User: The target is the tetratricopeptide repeat protein 36-like protein of Operophtera brumata.

Target sequence: MADSSPAFKESITLCARAVQLAECGKLQDALVCMNRGVDAAPERPAAYNDRAQLLRLMLRDEGKREQCS

Starting binder: MTEIDKLLIELYDVLDEAAEDGADEGELRSVLESDNPIIQSNIDALAELTGSSRETVIRNTVKSFRFWRRIERRRQ

Reply: All structures and effects on binding here are computed, not measured, with a model scoring each interface.

User: The first step makes Ser52Val, Asn60His and Phe67Lys in the binder. Ser52 grazes the target's Pro45, Asn60 grazes its Pro45, Ala46 and Asn49, and Phe67 rests on its Val19. What happens?

Reply: The design is inferior by the score, so the start remains the running best. Val52 still grazes Pro45, His60 packs against it, and Lys67 trades Val19 for a salt bridge with target Asp50. Binder Tyr12 loses a hydrogen bond to target Asn49's backbone. The new bridge may not repay these losses.

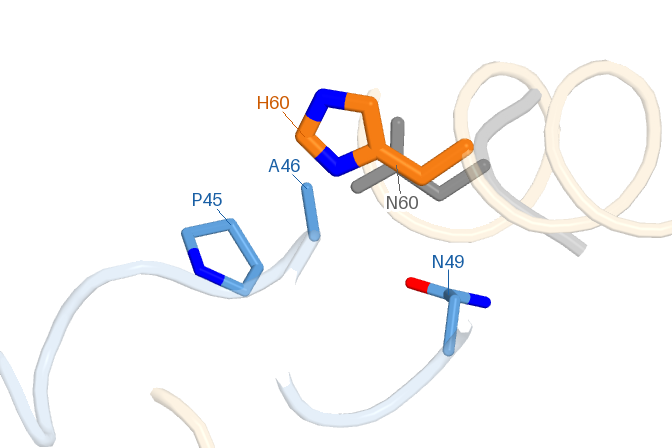
Asn60His near target Pro45, Ala46 and Asn49, with the old side chain gray, the new one orange and target residues blue. These views use one predicted model apiece and draw its polar contacts as dashes; the discussion ignores those that don't recur across predictions.

User: What about Ile9Trp, Ser64Gln and Phe65Tyr? Ile9 lies against target Arg56, Ser64 brushes Asn49, Asp50 and Gln53, and Phe65 brushes Gln53 and Arg56.

Reply: That combination is far inferior by the score. Trp9 spreads over target Ala52, Leu55, Arg56 and Leu59, Gln64 hydrogen-bonds to Asp50, and Tyr65 stays peripheral. But binder Met1 and Asp5 leave Leu55, and Asp13 loses its salt bridge to Arg56. The bulky tryptophan may displace its neighbors on helix 1.

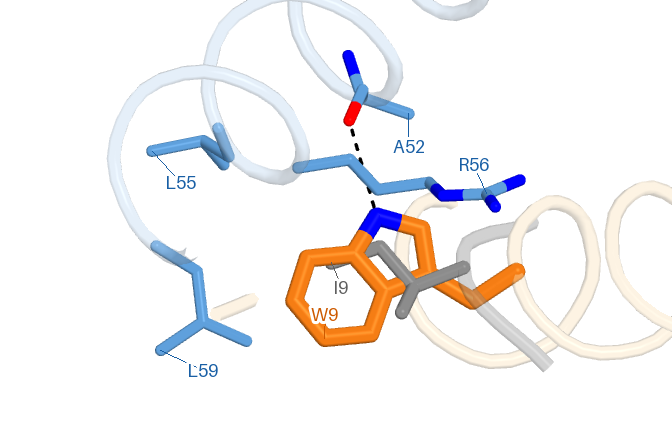
Ile9Trp beside target Ala52, Leu55, Arg56 and Leu59.

User: And Trp68Gly? On helix 4, Trp68 contacts target Val19, Ala22, Met34, Gln53 and Leu54 and hydrogen-bonds to Asp50.

Reply: By the score, it is inferior. Gly68 only skims Gln53 and Leu57. Binder Phe67 picks up Asp50 and Gln53, but probably cannot replace a broad ring that covers nonpolar surface while donating a hydrogen bond.

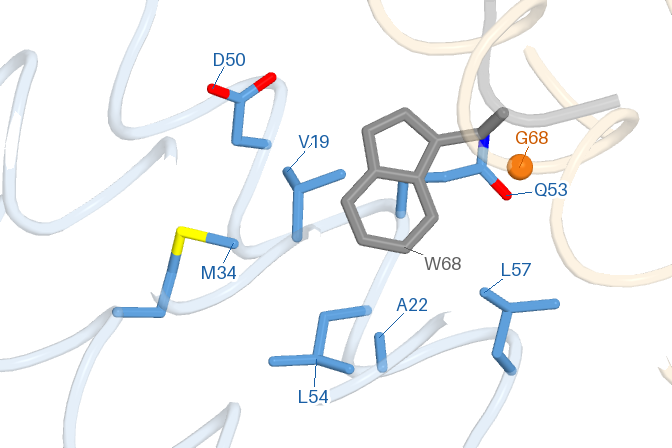
Trp68Gly with target Val19, Ala22, Met34, Asp50, Gln53, Leu54 and Leu57.

User: Next come Ser30Ile, Ser64Lys and Arg74Ala. Ser30 has no steady partner, Ser64 lightly touches target Asn49, Asp50 and Gln53, and Arg74 forms a salt bridge with Glu23.

Reply: This design is superior by the score and becomes the running best, carrying all three forward. Lys64 lies along Asn49 and forms a salt bridge with Asp50, while Ile30 and Ala74 make no lasting target contact. Binder Tyr12 loses its bond to Asn49's backbone. Lysine's reach and positive charge plausibly help, though its contribution is not isolated.

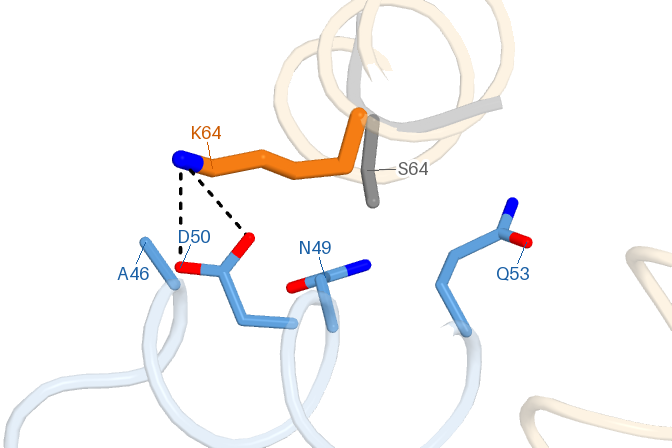
Ser64Lys near target Ala46, Asn49, Asp50 and Gln53.

User: Thr61 hydrogen-bonds to target Asn49. How does Thr61Val fare?

Reply: It is comparable by the score and is not adopted. Valine has a similar shape without the hydroxyl and hardly meets Asn49, suggesting that this bond is dispensable.

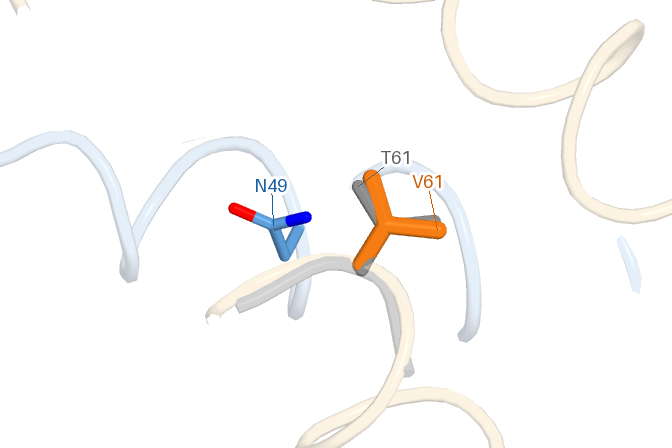
Thr61Val beside target Asn49.

User: Consider Thr50Glu, Lys64His and Glu72Phe. Thr50 rests on target Tyr48, while Lys64 and Glu72 form salt bridges with Asp50 and Arg60, respectively.

Reply: The result is inferior by the score. Glu50 contacts target Pro45, His64 contacts Ala46 and Asn49, and Phe72 lies on Arg56, Leu57 and Arg60. Both salt bridges disappear, and the added packing apparently fails to compensate.

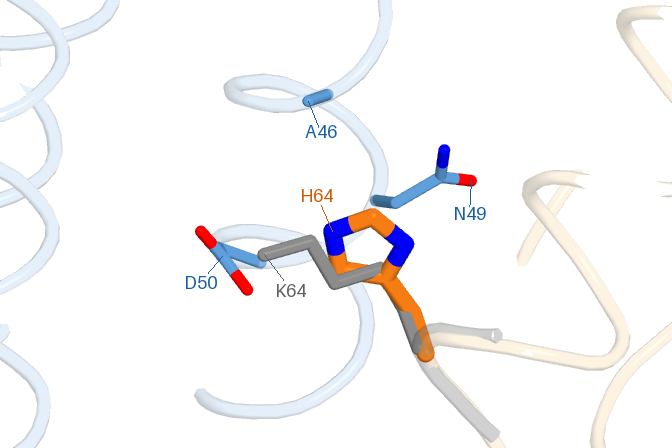
Lys64His near target Ala46, Asn49 and Asp50.

User: Phe65 only brushes target Gln53 and Arg56. What does Phe65Asn do?

Reply: It leaves the design far inferior by the score. Asn65 still brushes Gln53, and so small a contact change does not explain the drop. Perhaps the ring supports the binder's own fold.

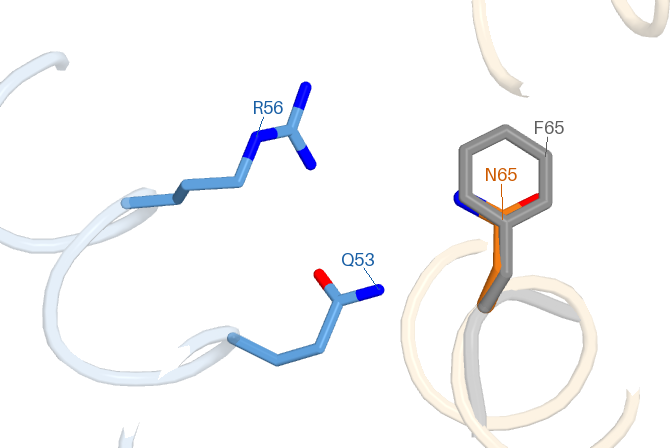
Phe65Asn near target Gln53 and Arg56.

User: And Thr2Ser, in the opening loop, where Thr2 grazes target Arg51?

Reply: The score is essentially unchanged, and the running best stands. Ser2 grazes Arg51 too, so the missing methyl group seems unimportant.

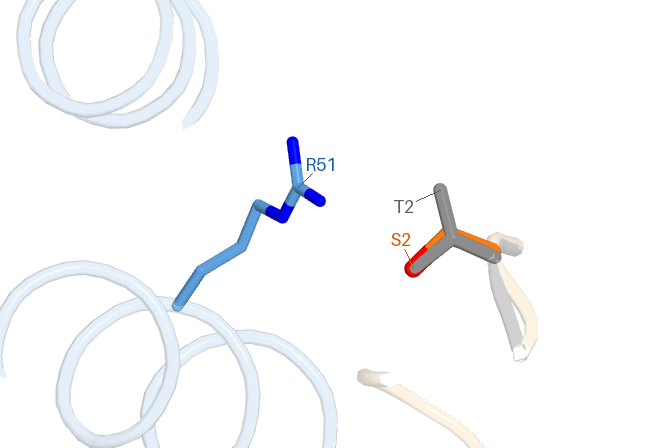
Thr2Ser beside target Arg51.

User: Glu20 sits in a loop with no steady target contact. What comes of Glu20Gly?

Reply: The variant is superior by the score and becomes the running best. Gly20 has no partner either, but binder Ile9 gains target Leu55 and Lys64 gains a backbone hydrogen bond with Gln53, while Thr61 loses its bond to Asn49. A more flexible loop might let the helices settle differently, though the contacts give no direct explanation.

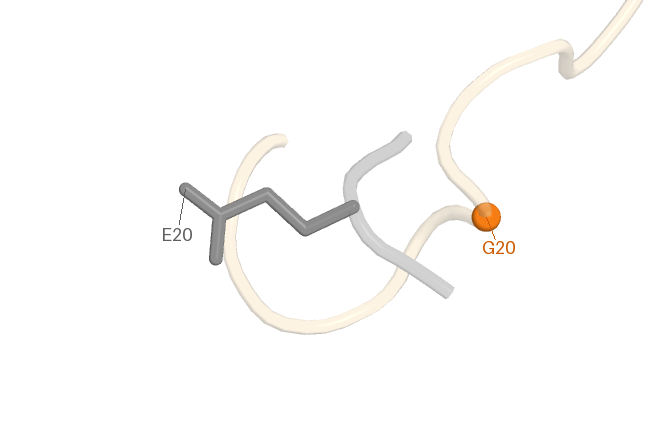
Glu20Gly, with the old binder laid onto the new pose and no target residue close enough to draw.

User: What does Trp68Gly do in this background? Trp68 still spans target Val19, Ala22, Met34, Gln53 and Leu54, and both packs against and hydrogen-bonds to Asp50.

Reply: Here it is far inferior by the score. Gly68 merely skims Gln53, and binder Arg75 slips off target Glu23. Binder Arg70 gains a salt bridge with Glu23, but the vacated patch likely matters more.

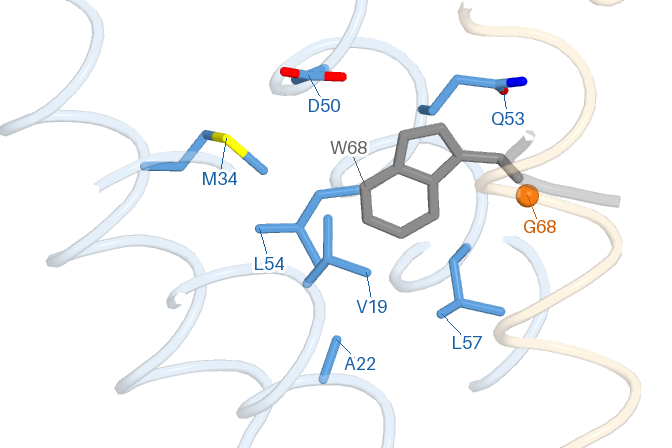
Trp68Gly facing target Val19, Ala22, Met34, Asp50, Gln53, Leu54 and Leu57.

User: Take Leu8Met, Thr61Ser and Glu72Gln. Leu8 nestles against target Tyr48, Asn49 and Ala52, Thr61 brushes Asn49, and Glu72 pairs with Arg60.

Reply: By the score, this set is far inferior. No reliable binding arrangement is predicted, so new contacts cannot be read. Altering Leu8's fit or neutralizing Glu72 could each contribute.

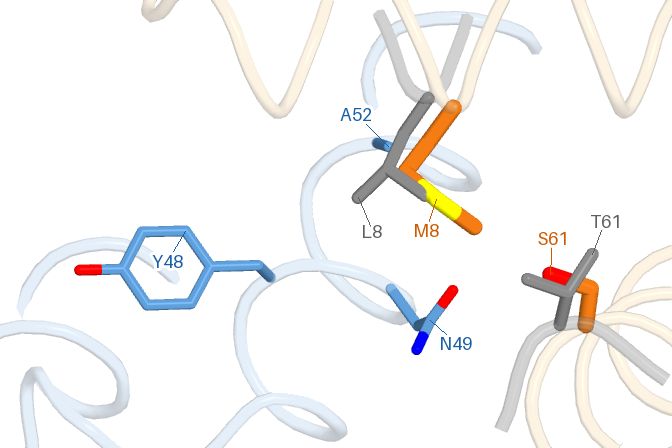
Leu8Met and Thr61Ser with target Tyr48, Asn49 and Ala52.

User: How about Ile4Leu, Tyr12Phe and Lys64His? Ile4 touches target Tyr48. Tyr12 hydrogen-bonds to Asn49 and lies on Ala52, Gln53 and Arg56. Lys64 engages Asn49, Asp50 and Gln53.

Reply: Together they are far inferior by the score. Leu4 and Phe12 keep their packing, but Phe12 lacks the hydroxyl for Asn49. His64, shorter and mostly neutral, touches Ala46, Asn49 and Asp50 without the salt bridge or backbone bond. Binder Asp16 also loses its bridge to target Arg60. These combined polar losses probably explain the decline.

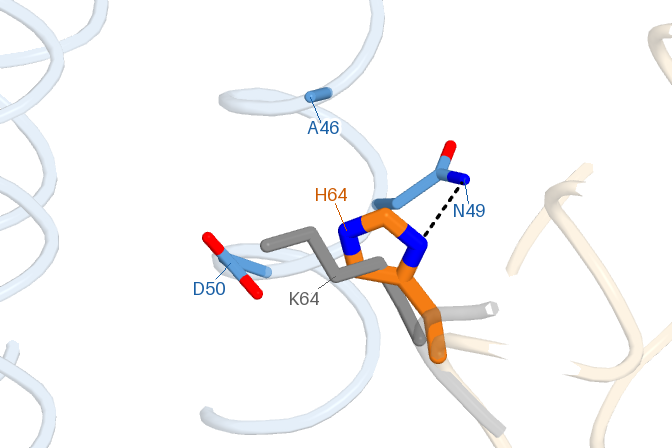
Lys64His alongside target Ala46, Asn49 and Asp50.

User: Phe67 rests on target Val19. What about Phe67Tyr?

Reply: The two are about level by the score, so Phe67 stays. Tyr67 keeps the Val19 contact, suggesting that the ring does the work and the hydroxyl adds little.

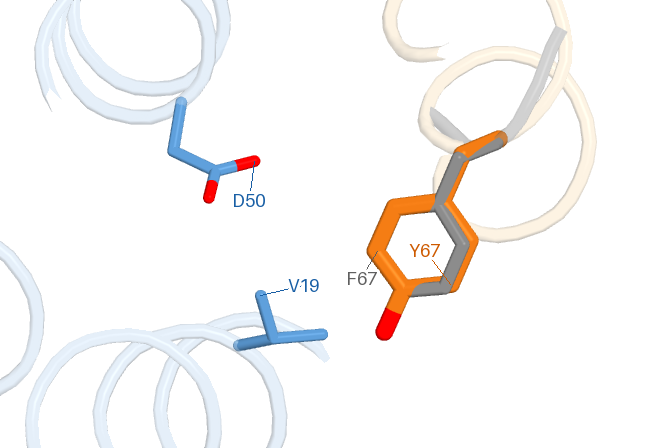
Phe67Tyr near target Val19 and Asp50.

User: Now Leu8Ile, Ser52Val and Lys64Met. Leu8 contacts target Tyr48, Asn49 and Ala52, Ser52 grazes Pro45, and Lys64 engages Asn49, Asp50 and Gln53.

Reply: This step proves far inferior by the score, and the model cannot place the binder with confidence. Methionine lacks the charge for Asp50, and isoleucine branches closer to the backbone than leucine, but blame cannot be assigned.

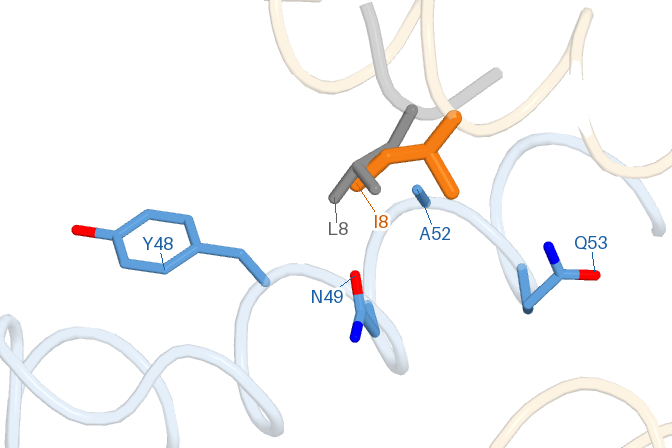
Leu8Ile near target Tyr48, Asn49, Ala52 and Gln53.

User: What follows from Asp5Asn, Ile9Thr and Arg75Tyr? Asp5 pairs with target Arg51 and touches Leu55, and Ile9 covers Ala52, Leu55 and Arg56. Arg75 pairs with Asp61, hydrogen-bonds to Ala22's backbone and lies on Glu23 and Leu57.

Reply: The design comes out far inferior by the score, with no trustworthy predicted placement. Removing two salt-bridging charges while shrinking a hydrophobic side chain may weaken both contacting helices at once.

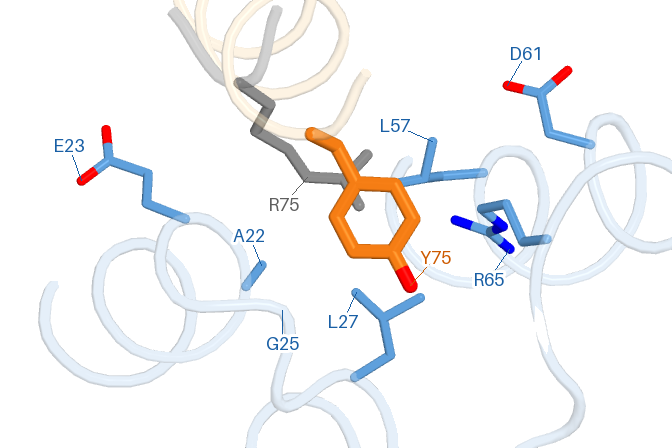
Arg75Tyr with target Ala22, Glu23, Gly25, Leu27, Leu57, Asp61 and Arg65.

User: And Trp68Ser, where Trp68 covers the target patch around Val19, Met34 and Leu54 and hydrogen-bonds to Asp50?

Reply: Serine is inferior by the score. It hydrogen-bonds to target Arg60, and binder Phe67 gains Met34 and Asp50, but binder Ile71 leaves Val19 and Asp16 loses Arg60. Like glycine, serine seems too small to fill the site.

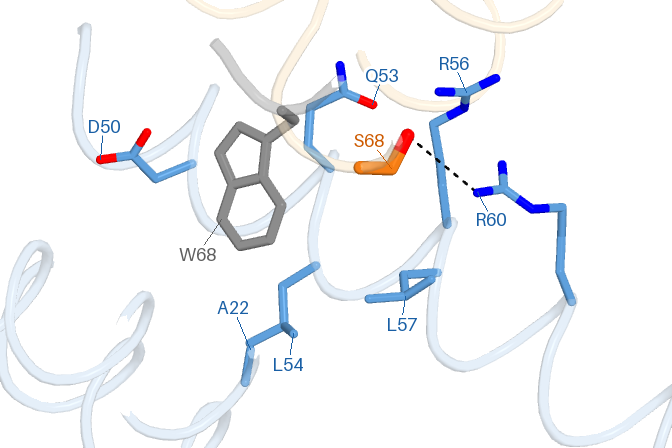
Trp68Ser among target Ala22, Asp50, Gln53, Leu54, Arg56, Leu57 and Arg60.

User: Which design is best overall, and what does this target want?

Reply: The best carries Glu20Gly, Ser30Ile, Ser64Lys and Arg74Ala. It is far superior to the start by the score, with a confidently predicted interface.

Final binder: MTEIDKLLIELYDVLDEAAGDGADEGELRIVLESDNPIIQSNIDALAELTGSSRETVIRNTVKKFRFWRRIERARQ

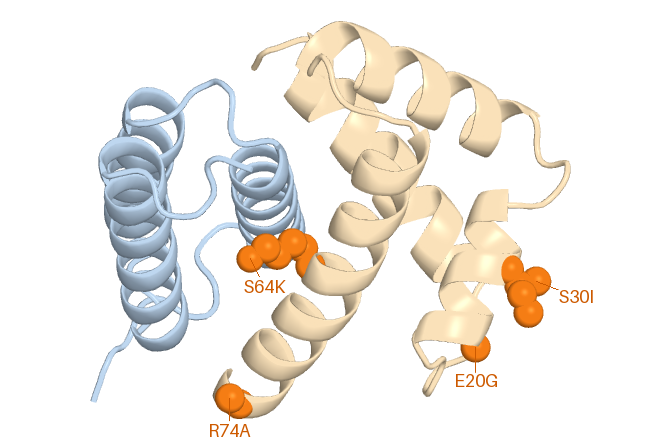
The final complex, with the target pale blue, the binder pale orange and side chains that differ from the start as orange spheres.

On binder helix 4, the predictions favor a large aromatic at 68, tryptophan, for the target patch around Val19, Met34 and Leu54. Either phenylalanine or tyrosine suits 67. Helix 1 offers hydrophobic Ile4, Leu8 and Ile9 to the target's Tyr48, Ala52 and Leu55 surface, with Tyr12 hydrogen-bonding to Asn49.

Complementary charges also appear favored, although the evidence comes from combined substitutions. Binder Lys64 and Arg75 meet target Asp50 and Asp61, while binder Asp5, Asp13, Asp16 and Glu72 meet target Arg51, Arg56 and Arg60.

Away from the main contacts, the predictions favor glycine at 20 and phenylalanine over asparagine at 65, and they tolerate Thr2Ser and Thr61Val. They argue against shrinking Trp68 and, less certainly, against altering Leu8, crowding position 9 or trading salt bridges for extra packing.